Residue replacements in an antibody Fv directed at a phage tail assembly protein

The starting design was an antibody Fv modelled against a phage tail assembly protein from Nitrobacteraceae, possibly a single domain of it. Nothing here was measured: all structures and binding outcomes are computed predictions.

Target: MTGPVMEVQLTQPVNIDGVAYDKLAVASLDAIARFNTAGPERVLLSMSRVFGVPRRVIRHLTNEDTQRAGDLIVQFLNDAARASRQFEI

Starting design: VH: EVQLQQSGAEIVRSGASVKLSCAASGFTITDLDIHWVKQRPEQGLEWIGWILPSDDEIAYAPKFQGKATMTADTSSNTAYLQLSRLTSEDTAVYFCNGRKYTGDKIIKNYWGQGTTLTVSS VL: DVLMTQTPLSLPVSLGDQASISCRSSQSLLNSIFLLSVEWYLQKPGQSPKLLIYKVSNRFSGVPDRFSGSGSGTDFTLKISRVEAEDLGVYYCFQTGESPRTFGGGTKLEIK

Here is the predicted structure of the unmutated complex.
């Protein structure tokens, strides 16, 4: 079985402190499971942990690329939920 | 009723360190984003940093990196700000501010009463 | 650091007047999903700051509806539709769109 999509290619790369970021790749599945939506600081921190990039990188994503990164995280959460229901049958 | 109680005024010699406290009552500090703010006499407000006790994460403003150390002790429900190598520039009132969110909505915003720190030569 | 420039520095009013306080950021605070958060605070003498407005235009719980916030990009405004005695004090804007987070220099709302 091919695994889920594990990265998002940025439509607008981010340059922070001289380092260019052109994609976001999932670095921690535990961070997805522990994702915290209670306020902007925790959302920004959670995304930073998921993708293993500095918070400033997440802060400077375009709205489109932020949504695409969020959609990837939601996909992982939905896939985990379907797997759990399979075992209940 | 006071919901964040800060420690009392301090007079401390230049070069020493001090540890200021911010004790929560009526709620758990792990529910909060804790911010520290400095206010010098006749001057405005400066953001020092935040600590997220539930996430064990900290951010400092660059000018306070190495000067300030924020910690939280969940067993005593208290946040701390330690200031090192004190100079006259550190003479100020220091506030703690606790924020609680649901999503992007702020539902609680508590301020301590402030602690006056005076650094003597 | 993002500089937040407040105007005016002092705003003398009569009770019942409308008041308008401006805050301009030195760079755009554009990303509204996470990162655009301009807050407004009132500090009365001898007291801690109190939150009025967050996320540019959201009134905090218990804040009277005579307070409103607006703005985008670099220009942000706090308006008070009918000033009351309890509204007097120093107003600060605060940005959380960039690190470090920064306050404006303050605007003193005072009686003529």
């Amino acid at each position: 079985m091919t695994g889920p999509v594990m990265e998002v290619q940025l439509t607008q790369p981010v340059n922070i402190d001289g380092v260019a970021y052109d994609k976001l790749a999932v670095a921690s599945l535990d961070a997805i499971a522990r994702f915290n939506t209670a306020g902007p600081e925790r959302v920004l921190l959670s995304m930073s942990r998921v993708f293993g990039v500095p918070r400033r990188v997440i802060r400077h994503l375009t709205n489109e690329d932020t949504q695409r990164a969020g959609d990837l995280i939601v996909q992982f959460l939905n896939d985990a939920a379907r797997a759990s229901r399979q075992f209940e049958i | 009723e006071v919901q964040l109680q800060q420690s009392g005024a301090e007079i401390v010699r230049s070069g020493a360190s001090v540890k200021l406290s911010c004790a929560a009552s009526g709620f758990t500090i792990t529910d909060l984003d804790i911010h520290w703010v400095k206010q010098r006499p006749e001057q405005g407000l400066e953001w020092i940093g935040w600590i997220l006790p539930s996430d064990d994460e900290i951010a400092y403003a660059p000018k306070f990196q190495g000067k300030a150390t924020m910690t939280a002790d969940t067993s005593s429900n208290t946040a701390y700000l330690q200031l090192s190598r004190l100079t006259s520039e550190d003479t100020a009132v220091y506030f703690c501010n606790g924020r609680k969110y649901t999503g992007d909505k702020i539902i609680k915003n508590y301020w301590g009463q402030g602690t006056t720190l005076t650094v003597s030569s | 650091d993002v500089l937040m420039t407040q105007t005016p520095l002092s705003l003398p009013v009569s009770l019942g007047d409308q008041a308008s306080i401006s805050c301009r950021s030195s760079q755009s605070l554009l990303n509204s999903i996470f990162l655009l958060s301009v807050e407004w605070y009132l500090q009365k003498p001898g007291q801690s700051p109190k939150l009025l407005i967050y996320k540019v235009s959201n009134r905090f719980s218990g804040v009277p509806d005579r307070f409103s916030g607006s703005g985008s990009g670099t220009d942000f405004t706090l308006k008070i539709s009918r000033v009351e005695a309890e509204d007097l004090g120093v107003y600060y804007c605060f940005q959380t769109g960039e690190s470090p987070r920064t306050f404006g220099g303050g605007t003193k709302l005072e009686i003529k």

Numbering is sequential along each chain, rather than by an antibody scheme. Binder residues are marked VH or VL, and unmarked residues belong to the target.

The Fv sat on a largely helical, arginine-rich surface. VH Asp33, VH Asp55 and VH Glu57 formed salt bridges among Arg42, Arg49 and Arg55, while VL Arg101 paired with Glu41. From CDR-H3, VH Tyr101 lay across Ala38, Gly39 and Pro40, and VH Gly103 hydrogen-bonded to Gly39, backbone to backbone. In CDR-L1, VL Phe34 rested on Val43, Met47 and Thr66. Each mutant was compared with the parent sequence, meaning the best design up to that point.

1. VL Leu35Ile was predicted to be tolerated, scoring level with the parent sequence, which was retained. The CDR-L1 leucine had lain against Arg59, whereas isoleucine found no consistent partner. That packing therefore seemed to contribute little.

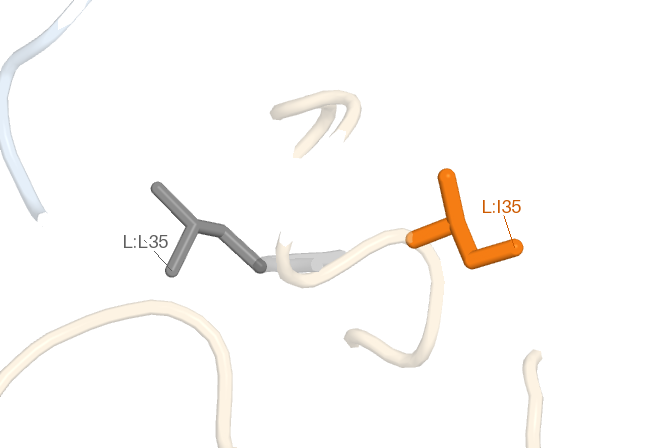
VL Leu35Ile, with the old binder overlaid on the new pose, the old side chain gray and the new one orange; target residues, blue in these close-ups, are too distant to appear. Throughout, dashed lines are the polar contacts of just the one model drawn; the text goes by what most predictions agree on, which may be fewer bonds.

2. VH Tyr101Arg was predicted to be severely damaging and was dropped. Tyrosine had covered Ala38, Gly39 and Pro40, and with arginine no reliable binding pose emerged. A flexible, charged side chain was probably a poor substitute for a flat ring on this small, uncharged patch.

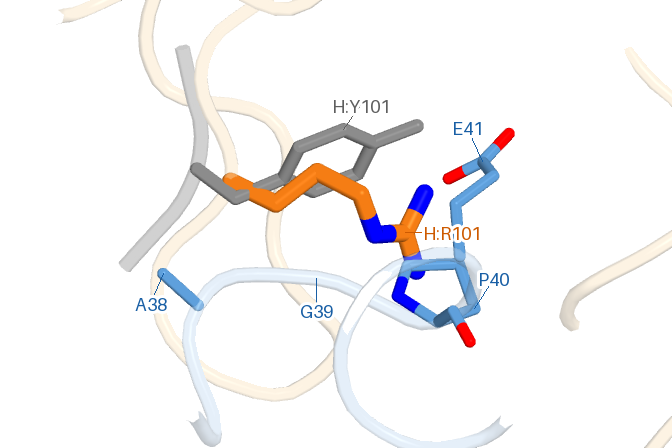
VH Tyr101Arg overlaid on the earlier pose, with Ala38, Gly39, Pro40 and Glu41.

3. VH Asp55Glu with VL Leu35Thr scored above the parent sequence, and both were carried forward. In CDR-H2, the longer acid kept the Arg49 salt bridge and Leu45 packing, gave up the bridge to Arg42 and hydrogen-bonded to Asn36. The threonine still leaned on Arg59, and VL Leu30 picked up His60. Extra reach may have helped the acid, but the shares of the two replacements could not be separated.

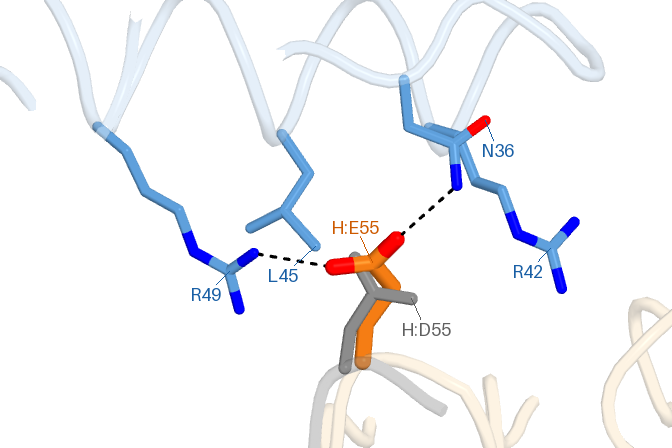
VH Asp55Glu with Asn36, Arg42, Leu45 and Arg49.

4. VL Gly97Glu and VL Glu98Ser together were predicted to be damaging, so neither was kept. Shifting the acid one place along CDR-L3 gave a backbone hydrogen bond from VL Glu97 to Arg59 but removed the bond between VL Glu98 and His60. VL Arg101 also came close to the like-charged Arg59, and VH Leu32 and VH Leu52 lost their hold on Arg42. Any of these changes may have contributed.

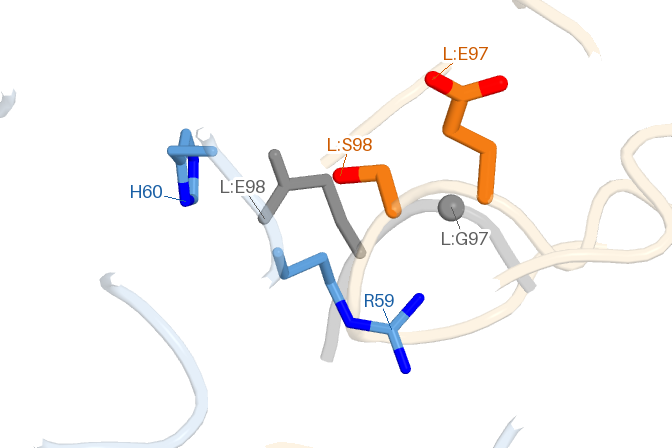
VL Gly97Glu and VL Glu98Ser with Arg59 and His60.

5. VH Asp33Glu was predicted to be advantageous and entered the parent sequence. The CDR-H1 aspartate had formed a salt bridge with Arg42, whereas glutamate lay against Glu41. Trading an ion pair for contact with another acid would not ordinarily help, and the contacts did not account for the gain.

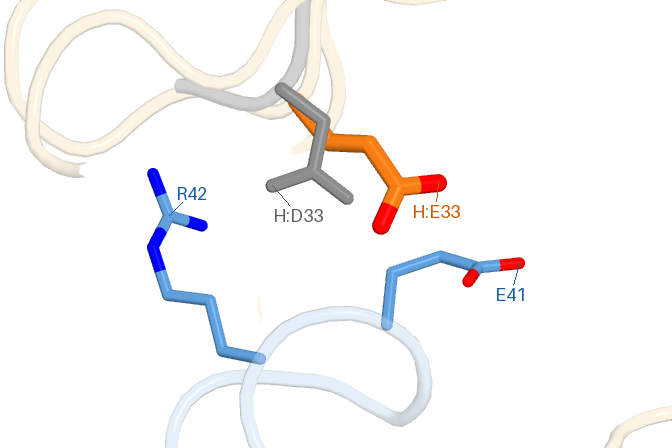
VH Asp33Glu with Glu41 and Arg42.

6. VH Glu55Val with VL Thr35Ile scored far below the parent sequence and was set aside. Valine still touched Leu45 but could neither pair with Arg49 nor hydrogen-bond to Asn36, and the VH Gly103 bond to Gly39 also disappeared. The isoleucine rested on Arg59. Since isoleucine had been tolerated there in mutant 1, the missing acid was the likelier cause, although it was not tested alone.

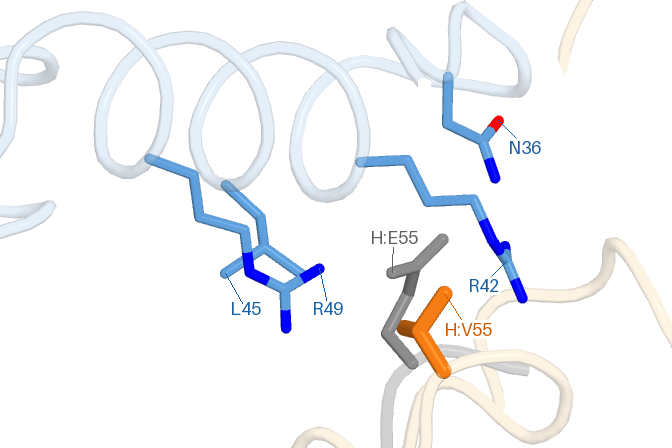
VH Glu55Val with Asn36, Arg42, Leu45 and Arg49.

7. The mutant carrying VH Asp31Ser and VL Phe34Asn scored below the parent sequence and went no further. At VH position 31, either residue merely grazed Arg42. The phenylalanine, however, had nestled among Val43, Leu44, Met47, Ile58 and Thr66, while the small, polar asparagine only brushed Pro40. Lost hydrophobic packing was the more plausible explanation, though the pairing left this unproven.

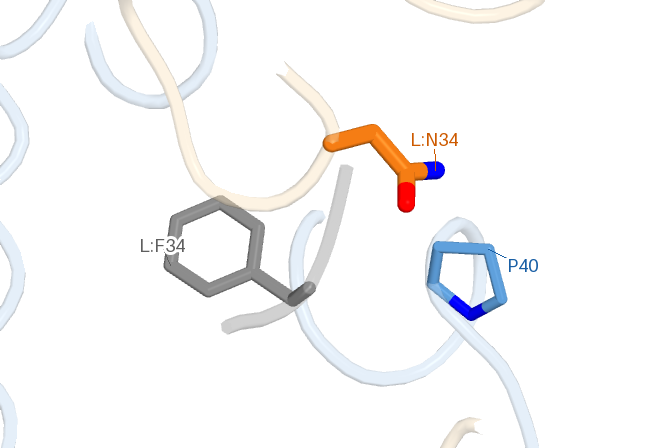
VL Phe34Asn beside Pro40, with the old binder overlaid on the new pose.

8. VH Leu32Phe plus VL Ser32Leu was predicted to be advantageous, and this mutant became the parent sequence. The serine had hardly reached Asn63; leucine settled against Asn63, Thr66 and Gln67 and bonded to Asn63 through its backbone, as did VL Leu30. VL Phe34 moved off Val43 and Met47, and VH Trp50 gained a hydrogen bond to Glu41. VH Phe32 lacked its predecessor's backbone bond to Arg42, so the contacts pointed to the VL replacement without isolating it.

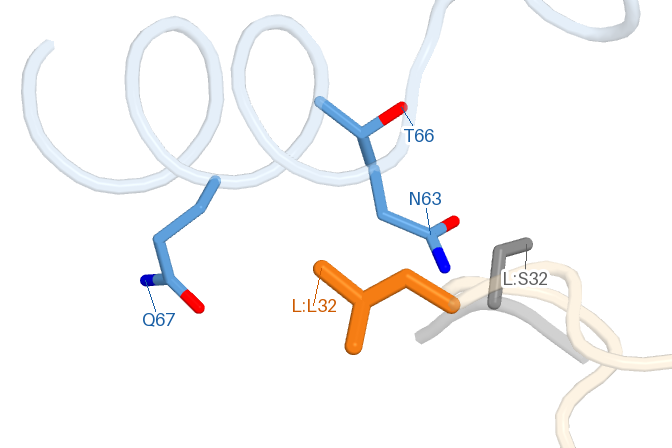
VL Ser32Leu with Asn63, Thr66 and Gln67.

9. Combining VH Ile58Asp with VH Gly103Ile scored far below the parent sequence, which stayed in place. VH position 58 kept its backbone bond to Arg55. VH Ile103 lost the glycine's bond to Gly39 and only skimmed Thr37, while VH Tyr101 left Ala38. A branched side chain may have prevented the close approach of the backbones, although the aspartate could also have been costly.

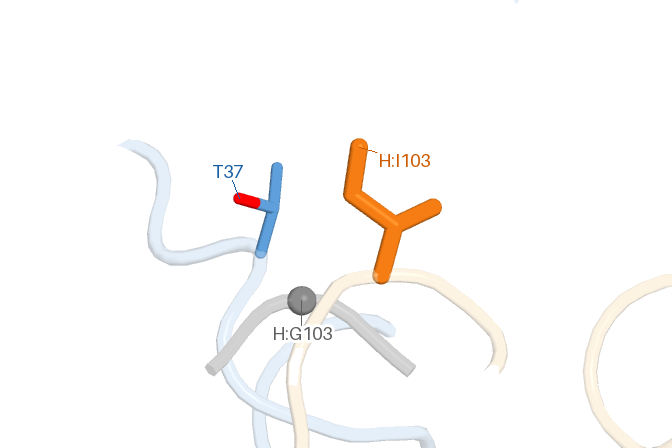
VH Gly103Ile with Thr37.

10. For VH Tyr101Pro the prediction was heavily damaging, and tyrosine was retained. No credible pose remained to replace the packing on Ala38, Gly39 and Pro40. Proline restricts the backbone, but the similar result with arginine suggested a shared cause in the loss of the aromatic ring.

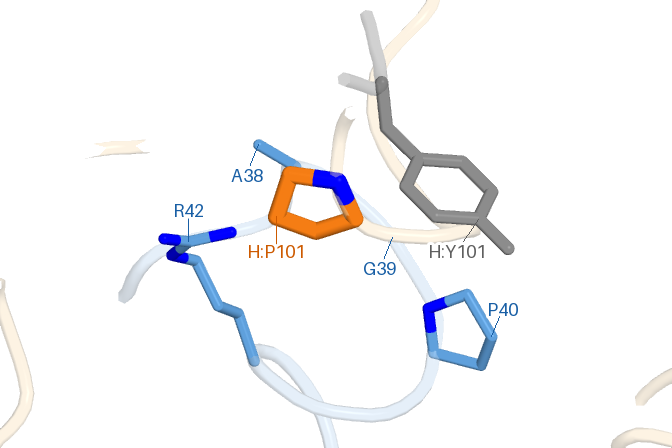
VH Tyr101Pro overlaid on the earlier pose, with Ala38, Gly39, Pro40 and Arg42.

11. VL Leu32Asn scored far below the parent sequence and was discarded. Asparagine hydrogen-bonded to the backbone of Arg59 but abandoned the leucine's contacts with Asn63, Thr66 and Gln67. Across the interface, CDR-H3 loosened from Ala38 and Gly39. This single replacement supported a role for leucine, whose nonpolar bulk apparently suited the helix surface better despite the polar residues there.

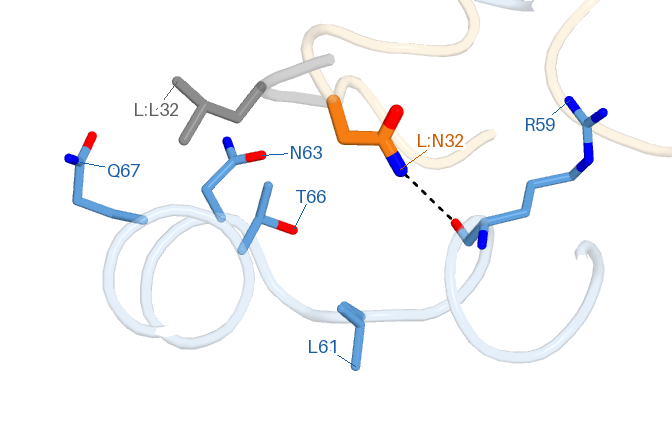
VL Leu32Asn with Arg59, Leu61, Asn63, Thr66 and Gln67.

12. VL Phe34Tyr with VL Thr96Arg was predicted to be damaging and was not adopted. Tyrosine held on to Pro40 and Leu44 but lost the phenylalanine's contacts with Glu41 and Arg59. Where threonine had scarcely met Arg59, VL Arg96 made a backbone bond to it and a salt bridge to Glu41, yet VL Arg101 now sat near Arg59. Crowded positive charge or an ill-placed hydroxyl may have outweighed the new ion pair.

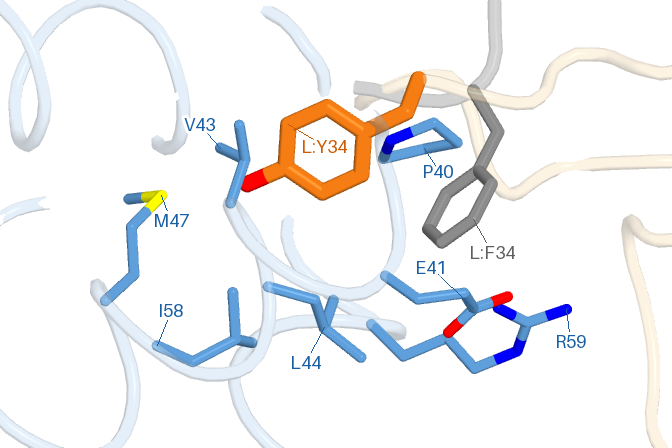
VL Phe34Tyr with Pro40, Glu41, Val43, Leu44, Met47, Ile58 and Arg59.

13. With VL Arg101Leu, the mutant scored below the parent sequence, so arginine stayed. Leucine made only glancing contact with Glu41 and Arg59. The salt bridge to Glu41 was gone, along with the VH Trp50 hydrogen bond to the same residue. The target's acid appeared to favor a charged partner here.

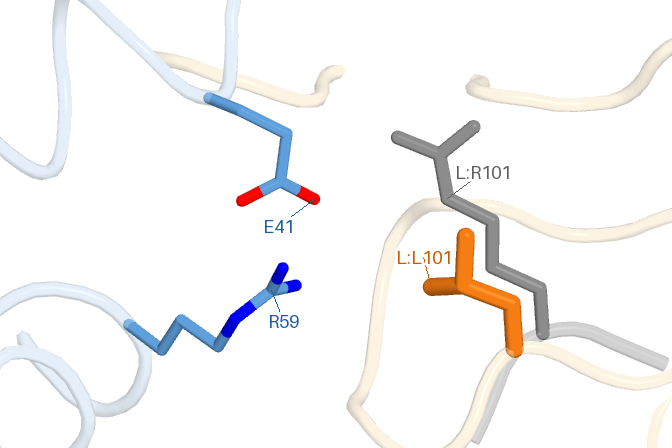
VL Arg101Leu with Glu41 and Arg59.

14. VL Leu30Phe was predicted to be tolerated, with no clear change, and the parent sequence stood. The backbone bond to Asn63 faded to a light touch, while VH Phe32 gained one to Arg42. The ring found no new packing, suggesting that this side chain was peripheral.

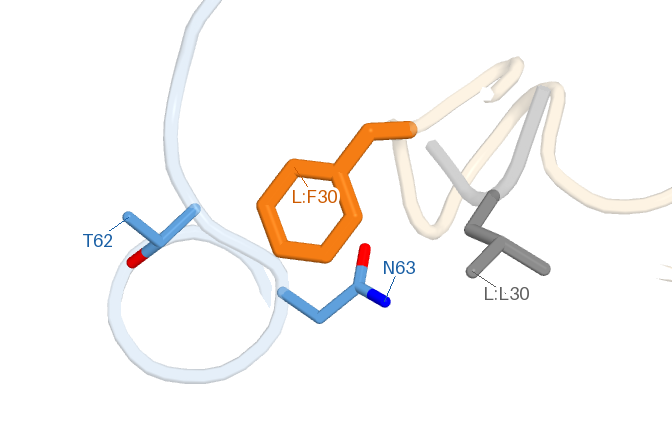
VL Leu30Phe beside Thr62 and Asn63, with the old binder overlaid on the new pose.

15. VH Tyr101Ala together with VL Arg101Lys scored far below the parent sequence; both were dropped. Alanine lost Pro40 and scarcely reached Ala38 and Gly39. Lysine preserved the Glu41 salt bridge but lay near the positive Arg59. Losing the ring fitted the earlier results at VH position 101, though lysine may have added to the cost.

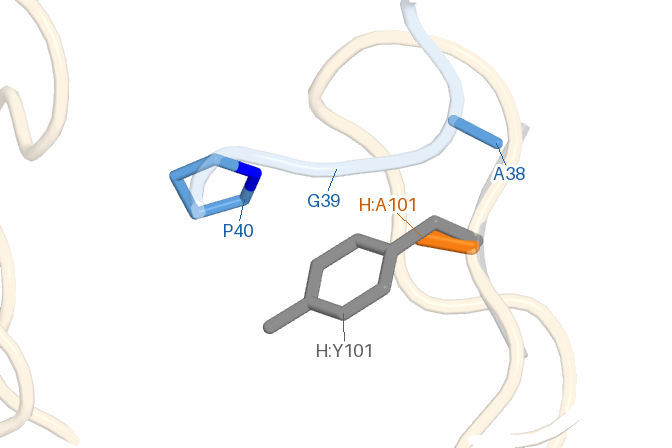
VH Tyr101Ala with Ala38, Gly39 and Pro40.

16. VH Glu57Trp was predicted to be strongly damaging and was rejected. Tryptophan lay against Leu45 and Arg55 but could not reproduce the glutamate's salt bridges to Arg49 and Arg55. The neighboring VH Ile58 also lost its backbone bond to Arg55. Bulk did not appear to substitute for negative charge between these arginines.

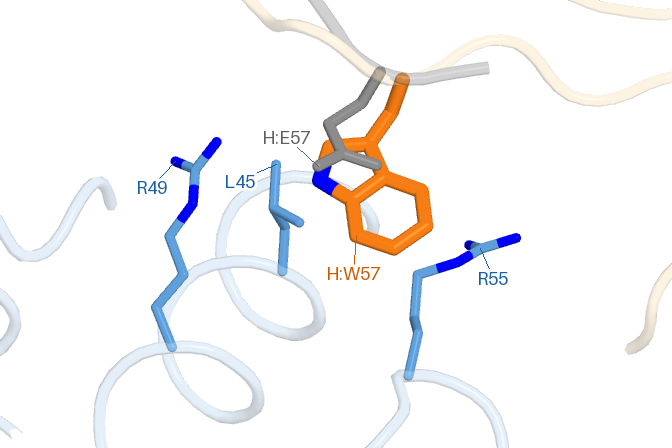
VH Glu57Trp with Leu45, Arg49 and Arg55.

17. VL Glu98Leu scored far below the parent sequence and was not carried forward. No dependable pose was found, although the glutamate had been only in marginal contact with Arg59. Direct contacts thus did not explain the result. The acid may have offset nearby positive charge or supported the shape of CDR-L3, either of which would also fit mutant 4.

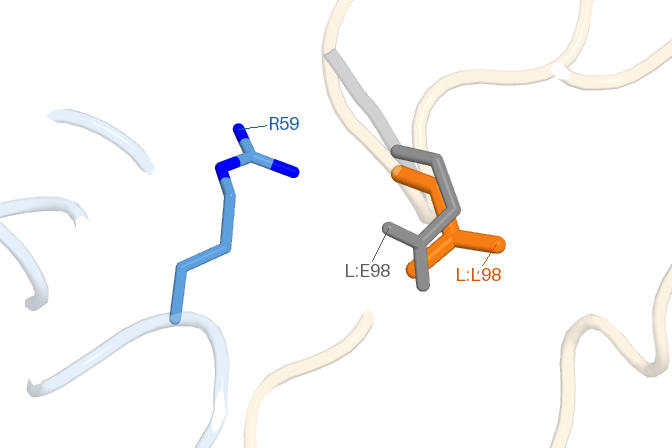
VL Glu98Leu overlaid on the earlier pose, with Arg59.

18. The replacement VH Glu33Lys was predicted to be very damaging, leaving the parent sequence unchanged. Glutamate had rested on Glu41, which might seem to invite a lysine, yet the mutant gave no trustworthy pose. Both acids had been accommodated here, so repulsion from nearby Arg42 was a reasonable inference.

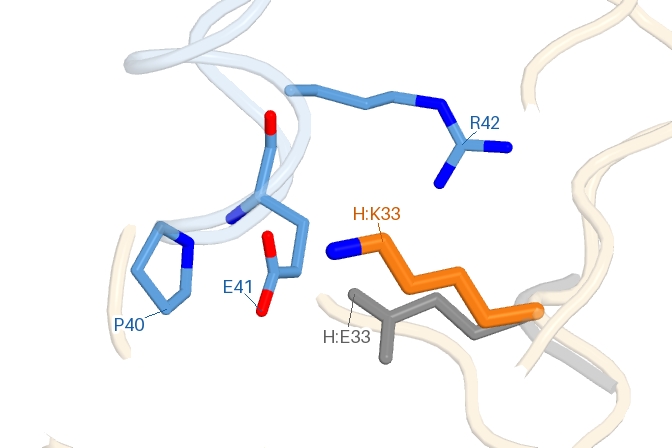
VH Glu33Lys overlaid on the earlier pose, with Pro40, Glu41 and Arg42.

The best design overall was mutant 8, carrying VH Leu32Phe, VH Asp33Glu, VH Asp55Glu, VL Ser32Leu and VL Leu35Thr. It scored far above the starting design, although its predicted interface was only moderately certain.

Final design: VH: EVQLQQSGAEIVRSGASVKLSCAASGFTITDFEIHWVKQRPEQGLEWIGWILPSEDEIAYAPKFQGKATMTADTSSNTAYLQLSRLTSEDTAVYFCNGRKYTGDKIIKNYWGQGTTLTVSS VL: DVLMTQTPLSLPVSLGDQASISCRSSQSLLNLIFTLSVEWYLQKPGQSPKLLIYKVSNRFSGVPDRFSGSGSGTDFTLKISRVEAEDLGVYYCFQTGESPRTFGGGTKLEIK

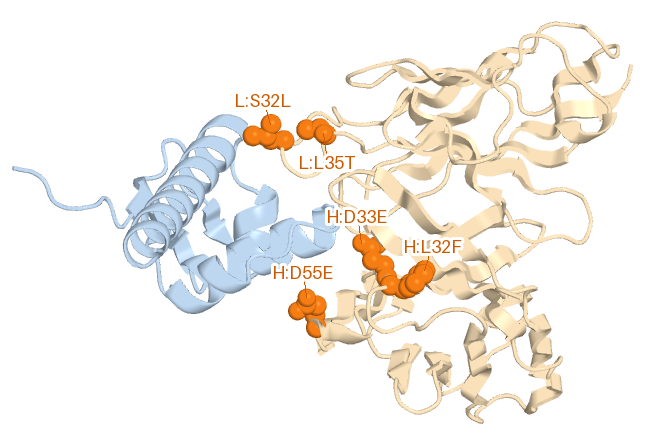
The whole final complex, with the target pale blue, the binder pale orange and the side chains that differ from the start as orange spheres.

Against this target, the predictions favored acids facing the arginines. In the final model VH Glu55 paired with Arg42 and Arg49, and VH Glu57 with Arg49 and Arg55. Glutamate was also preferred at VH position 33 and VL position 98, for reasons less evident from the contacts. The target's Glu41 was best served by VL Arg101, supported by VH Trp50.

The predictions also favored tyrosine at VH position 101 over the Ala38 to Pro40 stretch, and leucine at VL position 32 against Asn63, Thr66 and Gln67. Evidence from paired replacements further supported VH Gly103 beside Gly39 and VL Phe34 on Pro40 and Leu44. VL positions 30 and 35 allowed some variation. The changes to avoid were replacing these acids with nonpolar or basic residues, removing the VH Tyr101 ring, making the packing residues of CDR-L1 polar and, more tentatively, bringing positive charge near Arg59.